The target is an MmcQ/YjbR family DNA-binding protein from Enterobacterales. The site is a mostly helical surface, edged by loops, where aromatic and aliphatic side chains lie beside acidic ones.

Target sequence: MTNSDLLTYCMSKPGAEQSVHSDWKATQIKSNGVLFAMVHEVKGRPAVSLKSTPALAELLREEHNDIFPSQHLNKSHWSTLYLDGSLKDSQIYYLVDASFDQIATVK

The binder is a nanobody, starting from this sequence: EVQLVESGGGVVQPGGSLRLSCAASGFTLSDNIMYWYRQAAGIERELIASIFITGYTAYVDSVKGRFTISRDNSENTMYLQMNSLRAEDTGLYYCARVELSLKRRLSFKFYWGQGTLVTVSS

In silico complex, binder last:
């Protein structure tokens, strides 16, 4: 998938707002002021940084060469994944949703 | 055994409405992020709606304002209310659950139903 496709998907989440972090050259997506996704490039490749539990983050990184610790965010909770790698779109969408669900409040 | 069974599909006129059901067994529906996907002939399945564990819902732009996802936790069932149906809404509709299996190695497992056919014809 493309950065544009992923950004559109992230912006479909309730209360989603985007802003540019100029120092990191990244688009941050927050819901009610809480970050759940950061869209950027790593080594010229499209990438997204997402939040998870530390246990899940370790397993994701062990099983997928395309998933690695975030450069800018808390490395125990935040992983970066390539959008043009071996992960299917449905897998990437699920990981976005899991990240959003961690920061969402009960309606 | 995890099972998902979709129902409620049929033939409707443009502008019509349908309500789809997804009956779940073998897991608690409200403990999971749940999805509706649809598939038109010759196209990959597309995600159209999701309901989060928290109860929040999200929709893709093409269905926003027309479709409503909901759940009845006492019946372990998810619904998709489809209003203002258009010809481009024709397709096979699936509910879906994703499980992360952690046995020997991490894997994504998608549980799908058999789908329910929606035909919007003039």
């Amino acid at each position: 998938m493309t950065n544009s496709d992923l950004l559109t998907y992230c912006m479909s989440k309730p209360g989603a707002e985007q802003s540019v972090h100029s120092d990191w050259k990244a688009t941050q997506i927050k819901s009610n002021g809480v970050l759940f996704a950061m869209v950027h490039e790593v080594k010229g490749r499209p990438a997204v940084s997402l939040k998870s539990t530390p246990a899940l983050a370790e397993l994701l990184r062990e099983e997928h060469n395309d998933i690695f610790p975030s450069q800018h965010l808390n490395k125990s909770h935040w992983s970066t994944l390539y959008l043009d790698g071996s992960l299917k779109d449905s897998q990437i969408y699920y990981l976005v949703d899991a990240s959003f669900d961690q920061i969402a409040t009960v309606k | 055994e995890v099972q998902l069974v979709e129902s409620g599909g049929g033939v409707v006129q443009p502008g019509g409405s349908l309500r789809l059901s997804c009956a779940a067994s073998g897991f608690t529906l409200s403990d999971n992020i749940m999805y509706w996907y649809r598939q038109a002939a010759g196209i990959e399945r597309e995600l159209i709606a999701s309901i989060f564990i928290t109860g929040y819902t999200a929709y893709v732009d093409s269905v926003k304002g027309r479709f409503t996802i909901s759940r009845d936790n006492s019946e372990n069932t998810m619904y998709l209310q489809m209003n203002s149906l258009r010809a481009e809404d024709t397709g096979l509709y699936y509910c879906a659950r994703v499980e992360l299996s952690l046995k020997r190695r991490l894997s994504f497992k998608f549980y799908w139903g058999q789908g329910t056919l929606v035909t919007v014809s003039s």

All structures and binding outcomes here are computer predictions, not measurements. Numbering runs sequentially along each chain, without an antibody scheme. Each mutant alters the binder and is compared with the parent sequence, the best design up to that point.

## Mutant 1: p.Tyr35His

Binder Tyr35, in CDR1, rests against target Tyr94 and Asp97 and hydrogen-bonds to the latter. With histidine here, predicted affinity is far lower. No reliable pose emerges; the shorter side chain may be unable to reach the aspartate.

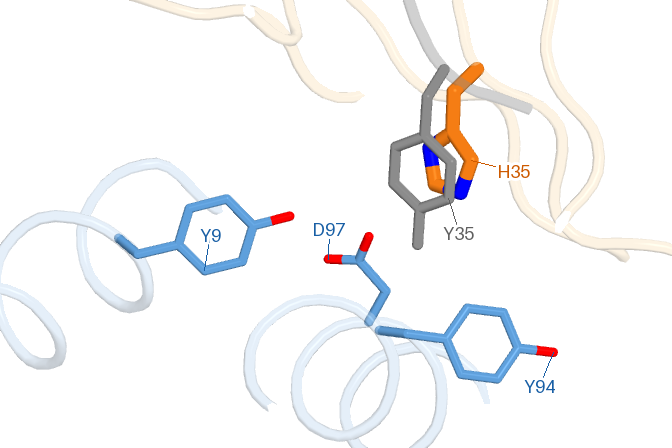
Close-up of p.Tyr35His, with the old side chain gray, the new one orange, and target Tyr9, Tyr94 and Asp97 blue. Dashes in these pictures mark polar contacts in a single prediction; the discussion ignores those that don't recur across predictions.

## Mutant 2: p.Ile33Glu and p.Tyr56Arg

Ile33 in CDR1 touches target Asp97, while Tyr56 in CDR2 lies against target Pro14, Phe100 and Ala104 and hydrogen-bonds to Thr105. The pair comes out far behind in the prediction, with no dependable pose. Repulsion between glutamate and target Asp97 is plausible, but neither substitution is tested alone.

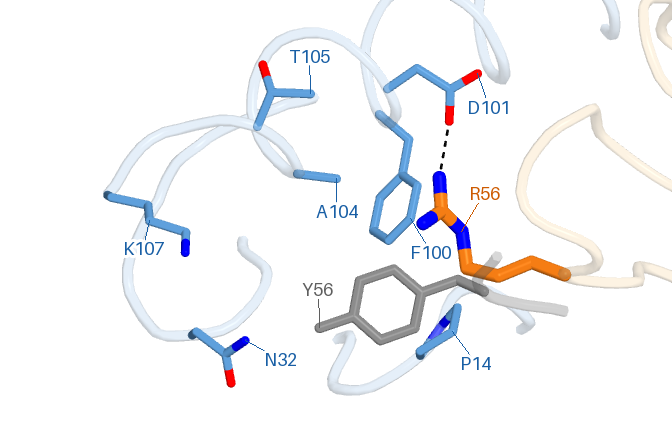
The p.Tyr56Arg substitution near target Pro14, Phe100, Ala104 and Thr105.

## Mutant 3: p.Tyr35Arg

Arginine now replaces the tyrosine that meets target Tyr94 and Asp97. The modelled interface deteriorates sharply, and the binder cannot be placed with confidence. Although arginine could in principle pair with aspartate, charge seems no substitute for tyrosine's ring and hydroxyl.

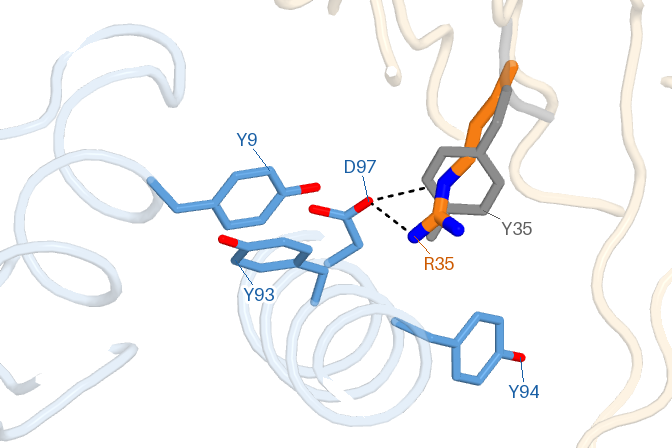
The p.Tyr35Arg substitution with target Tyr9, Tyr93, Tyr94 and Asp97.

## Mutant 4: p.Phe52Arg

Phe52 in CDR2 sits among target Lys13, Asp97, Phe100 and Asp101. Predicted affinity is lower with arginine, and the pose is uncertain. Despite the nearby acids, this spot probably suits a flat, nonpolar ring, and target Lys13 may repel another positive charge.

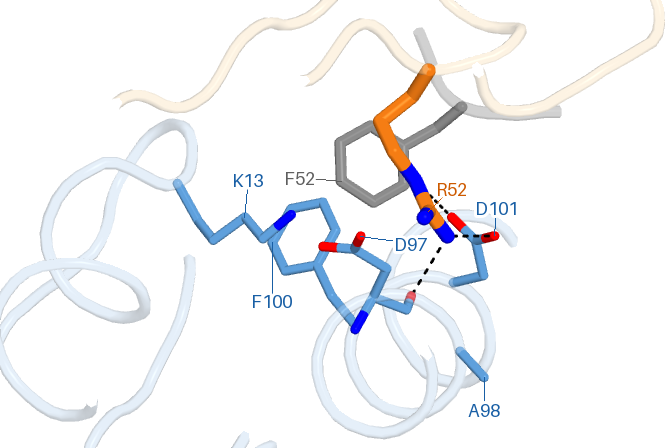
Target Lys13, Asp97, Phe100 and Asp101 around p.Phe52Arg.

## Mutant 5: p.Phe110Asn

Phe110 in CDR3 leans on target Ser90. Asparagine leaves predicted affinity about level, so the parent sequence stays. The new residue only grazes the serine. Elsewhere, binder Ile53 and Thr54 gain hydrogen bonds to target Asp101 while binder Tyr35 loses its packing against target Tyr94, changes that may offset each other.

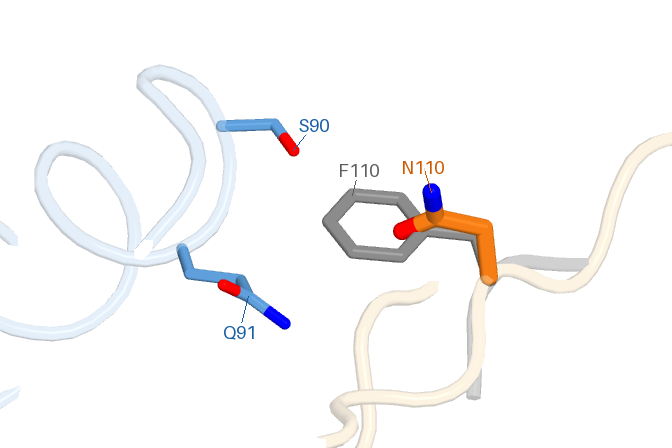
The p.Phe110Asn substitution beside target Ser90 and Gln91.

## Mutant 6: p.Ile53Thr

Ile53 in CDR2 makes only glancing contact with target Asp101. With threonine, the modelled interface improves, and this mutant becomes the parent sequence. Thr53 settles against the aspartate and hydrogen-bonds to it through both backbone and side chain. Threonine keeps isoleucine's branching but adds a hydroxyl, probably a better partner for a carboxylate.

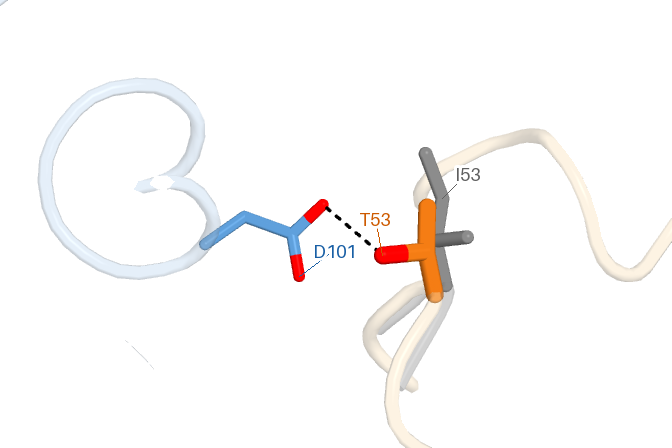
The p.Ile53Thr substitution beside target Asp101.

## Mutant 7: p.Tyr59His

Tyr59 in CDR2 just brushes target Ser12. The prediction is essentially unchanged, and the substitution is not kept. Histidine makes the same faint contact, suggesting that this position contributes little.

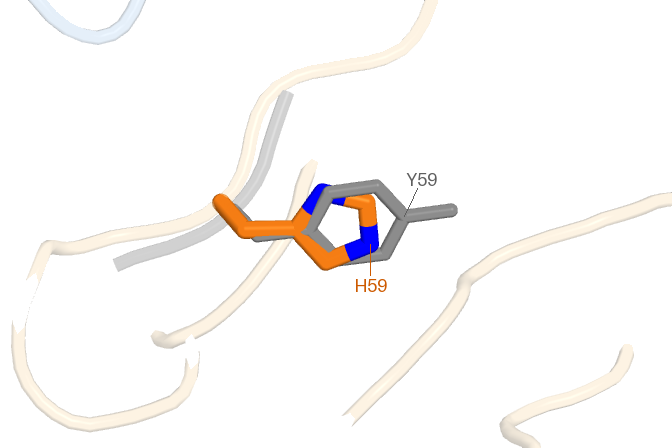
Close-up of p.Tyr59His, with no target residue near enough to draw.

## Mutant 8: p.Ile33Tyr and p.Phe108Asn

Binder Ile33 now touches target Asp97 and Asp101, and Phe108 in CDR3 nestles against target Gln91, Tyr94 and Leu95. Predicted affinity is much lower for this pair. Tyr33 adds contacts with target Tyr94 and Ala98 and a hydrogen bond to Asp101, but binder Thr53 loses its hold on that aspartate, and Asn108 finds no stable partner. Either loss could outweigh the packing gained here and elsewhere.

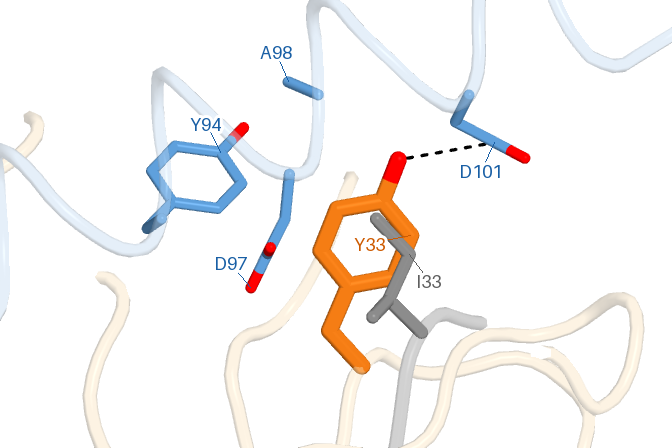
Target Tyr94, Asp97, Ala98 and Asp101 around p.Ile33Tyr.

## Mutant 9: p.Tyr56Ala and p.Phe110Tyr

Binder Tyr56 covers target Pro14, Phe100 and Ala104 and hydrogen-bonds to the Thr105 backbone; binder Phe110 meets target Ser90. This mutant comes out ahead in the prediction, and both substitutions join the parent sequence. Ala56 only skims target Pro14 and Phe100, while Tyr110 hydrogen-bonds to target Ser90. The gain could reflect that bond, the removal of a bulky ring, or both.

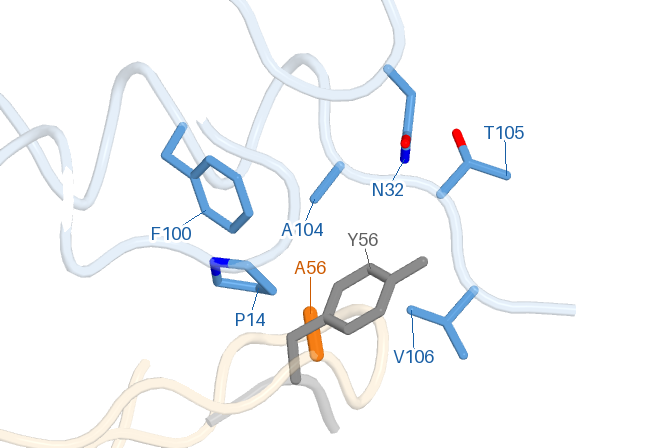
The p.Tyr56Ala substitution near target Pro14, Phe100, Ala104 and Thr105.

## Mutant 10: p.Val98Ile

Val98 in CDR3 rests on target Tyr94. Predicted affinity holds steady with isoleucine, so valine stays. The contact persists and binder Leu102 gains one with target Leu56, but the extra carbon appears merely tolerated.

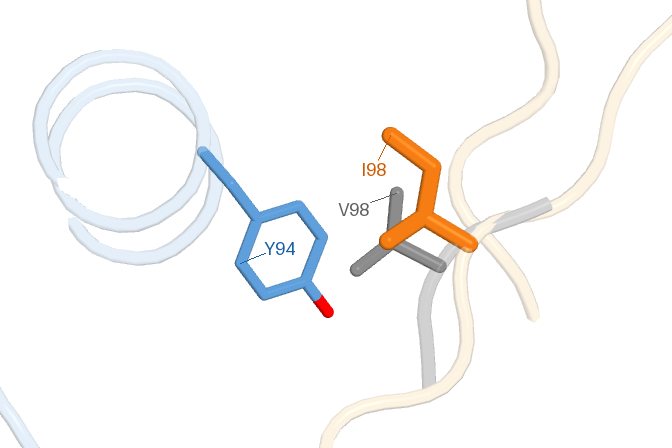
The p.Val98Ile substitution beside target Tyr94.

## Mutant 11: p.Tyr35Leu and p.Phe108His

Both original binder rings touch target Tyr94, with Tyr35 also hydrogen-bonding to target Asp97 and Phe108 reaching target Gln91 and Leu95. The modelled interface deteriorates severely, leaving no trustworthy pose. Leucine lacks the hydroxyl and histidine is more polar than phenylalanine, so either could be responsible.

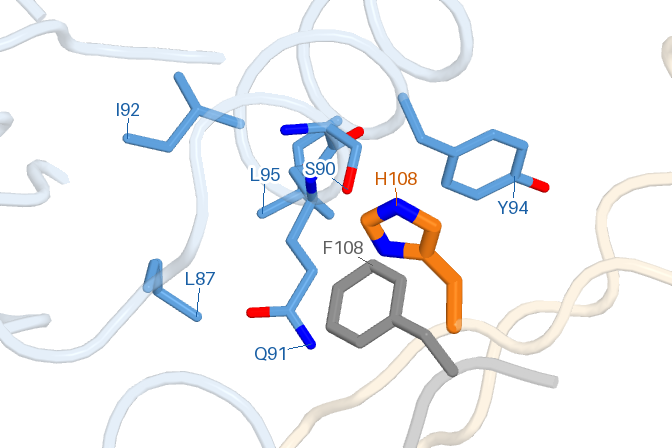
The p.Phe108His substitution, laid onto the parent's pose, near target Gln91, Tyr94 and Leu95.

## Mutant 12: p.Arg105Leu and p.Phe108Ser

In CDR3, Arg105 now only grazes target Glu63, while Phe108 lies against target Gln91, Tyr94 and Leu95. Together the substitutions give lower predicted affinity. Leu105 has no lasting contact, Ser108 scarcely reaches target Gln91, and binder Ala58 leaves target Lys13. Losing the ring is the likelier cause, though it is not isolated.

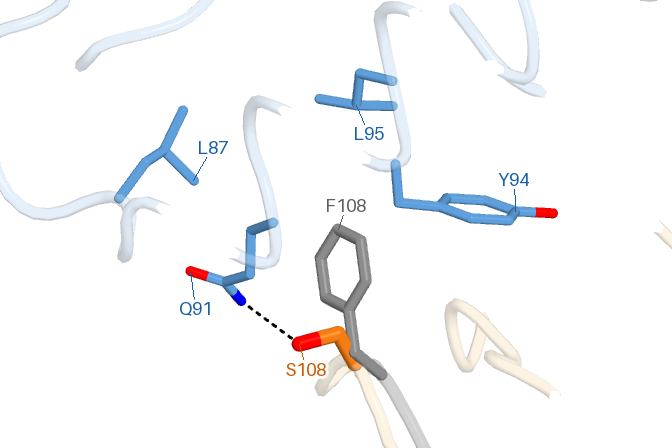
Target Leu87, Gln91, Tyr94 and Leu95 around p.Phe108Ser.

## Mutant 13: p.Ser101Thr

Ser101 in CDR3 has no consistent contact with the target. The mutant roughly ties in the prediction and is not carried forward. Threonine finds no partner either, which probably explains the indifference.

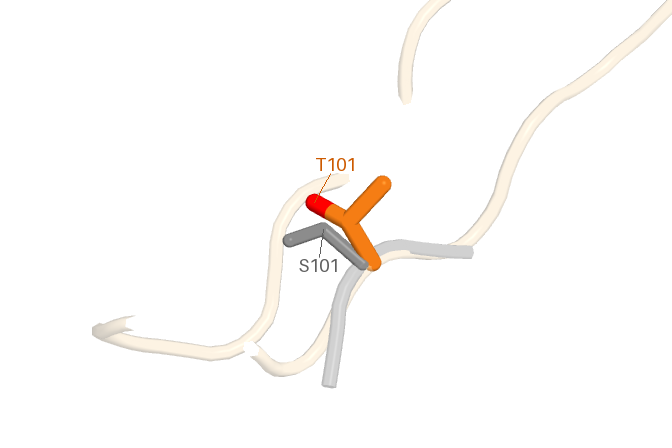
Close-up of p.Ser101Thr, with no target residue in drawing range.

## Mutant 14: p.Thr54Asn

Thr54 in CDR2 sits against target Ala104. The modelled interface fares about the same, and threonine is retained. Asparagine keeps the contact and adds a hydrogen bond to the alanine's backbone. Such a bond may gain little if it simply replaces one to water.

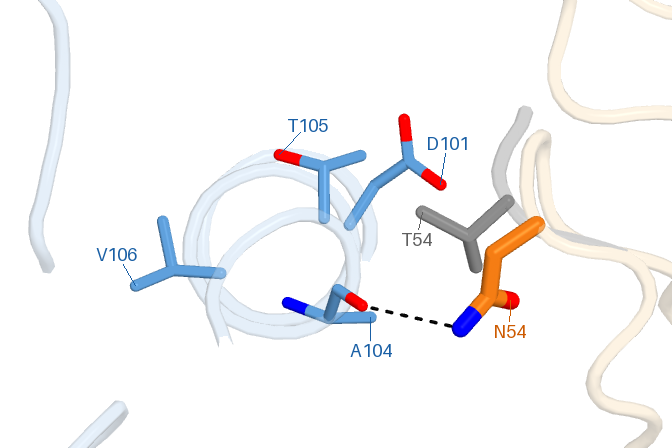
The p.Thr54Asn substitution with target Asp101, Ala104, Thr105 and Val106.

## Mutant 15: p.Thr54Tyr and p.Phe108Arg

Binder Thr54 touches target Ala104, and binder Phe108 occupies the patch formed by target Gln91, Tyr94 and Leu95. The prediction puts this mutant far behind. Tyr54 shifts to target Thr105, while Arg108 contacts target Ser90 and hydrogen-bonds to its backbone. Vacating the largely nonpolar patch is probably costly, although the bulkier Tyr54 may contribute.

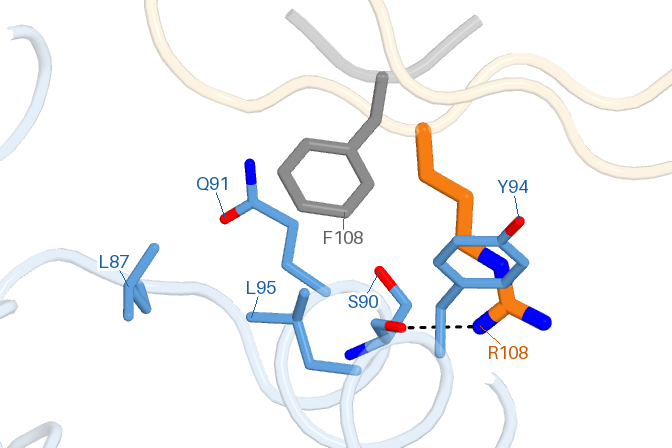
The p.Phe108Arg substitution near target Ser90, Gln91, Tyr94 and Leu95.

## Mutant 16: p.Thr57Phe and p.Ala58Glu

In CDR2, Thr57 lightly touches target Pro14, and Ala58 rests against target Lys13. Predicted affinity is lower for the pair. Phe57 remains peripheral, and Glu58 forms a salt bridge with the lysine. However, binder Phe52 loses its packing against that lysine, as does binder Tyr35 against target Asp97, so the bridge may come at the expense of more useful contacts.

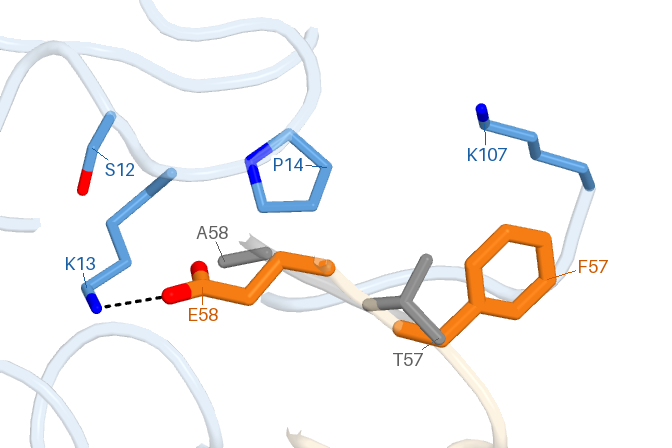
The p.Ala58Glu and p.Thr57Phe substitutions with target Ser12, Lys13 and Pro14.

## Mutant 17: p.Thr53Ile

This substitution restores the starting residue where binder Thr53 hydrogen-bonds to target Asp101 through backbone and side chain. The modelled interface deteriorates greatly. Isoleucine keeps the packing and the backbone bond but cannot make the side-chain bond, which points to the hydroxyl as the important feature.

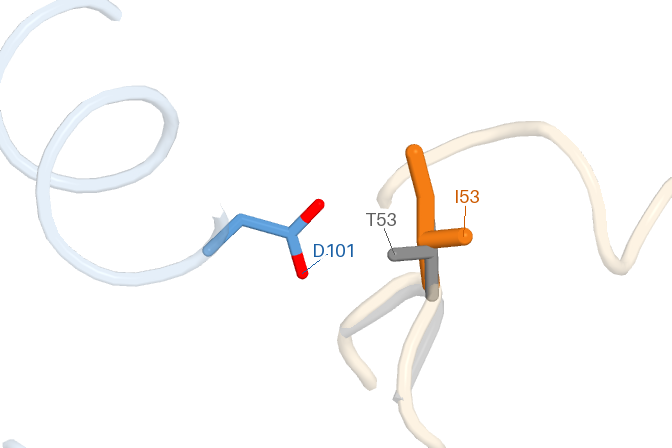
The p.Thr53Ile substitution beside target Asp101.

## Mutant 18: p.Ile33Leu

Binder Ile33, which contacts target Asp97 and Asp101, becomes its isomer leucine. This mutant comes out behind in the prediction. Leucine keeps both contacts and adds target Tyr94 and Ala98, so the contacts do not explain the result. Isoleucine's branching may simply fit better.

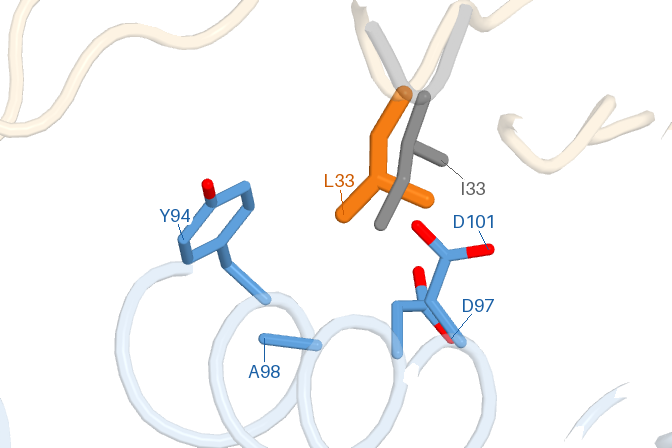
Target Tyr94, Asp97, Ala98 and Asp101 around p.Ile33Leu.

## The resulting design

The best design overall is mutant 9: EVQLVESGGGVVQPGGSLRLSCAASGFTLSDNIMYWYRQAAGIERELIASIFTTGATAYVDSVKGRFTISRDNSENTMYLQMNSLRAEDTGLYYCARVELSLKRRLSFKYYWGQGTLVTVSS

It carries p.Ile53Thr, p.Tyr56Ala and p.Phe110Tyr. Its predicted affinity is far higher than that of the starting design, and its interface is modelled with moderate confidence.

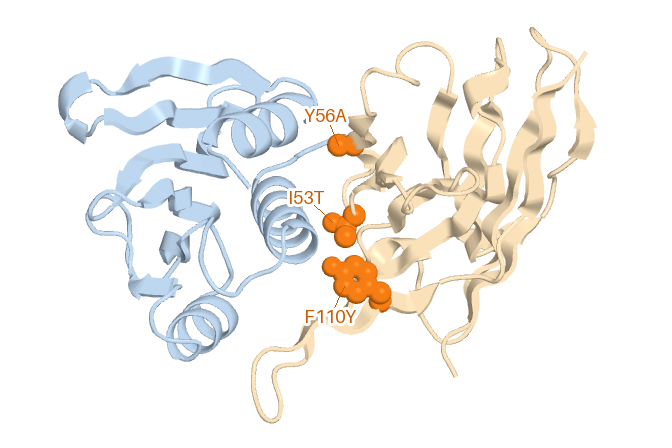
The whole final complex, with the target pale blue, the binder pale orange, and side chains that differ from the start as orange spheres.

The predictions favor a binder that lays aromatic rings along the target helix bearing Tyr94, Asp97 and Asp101. Binder position 35 suits tyrosine, which combines packing with a hydrogen bond to target Asp97, and position 52 suits phenylalanine. Phenylalanine also looks important at 108, although it is only ever replaced alongside another substitution. Isoleucine is preferred at 33, and the clearest polar preference is threonine at 53, whose hydroxyl meets target Asp101.

Alanine at binder position 56 and tyrosine at 110 are favored as a pair, while the modest changes tried at 54, 59, 98 and 101 make little difference. The predictions argue against trading the central rings for charged or smaller residues, even beside target acids, and against adding contacts or salt bridges that displace the existing packing and hydrogen bonds.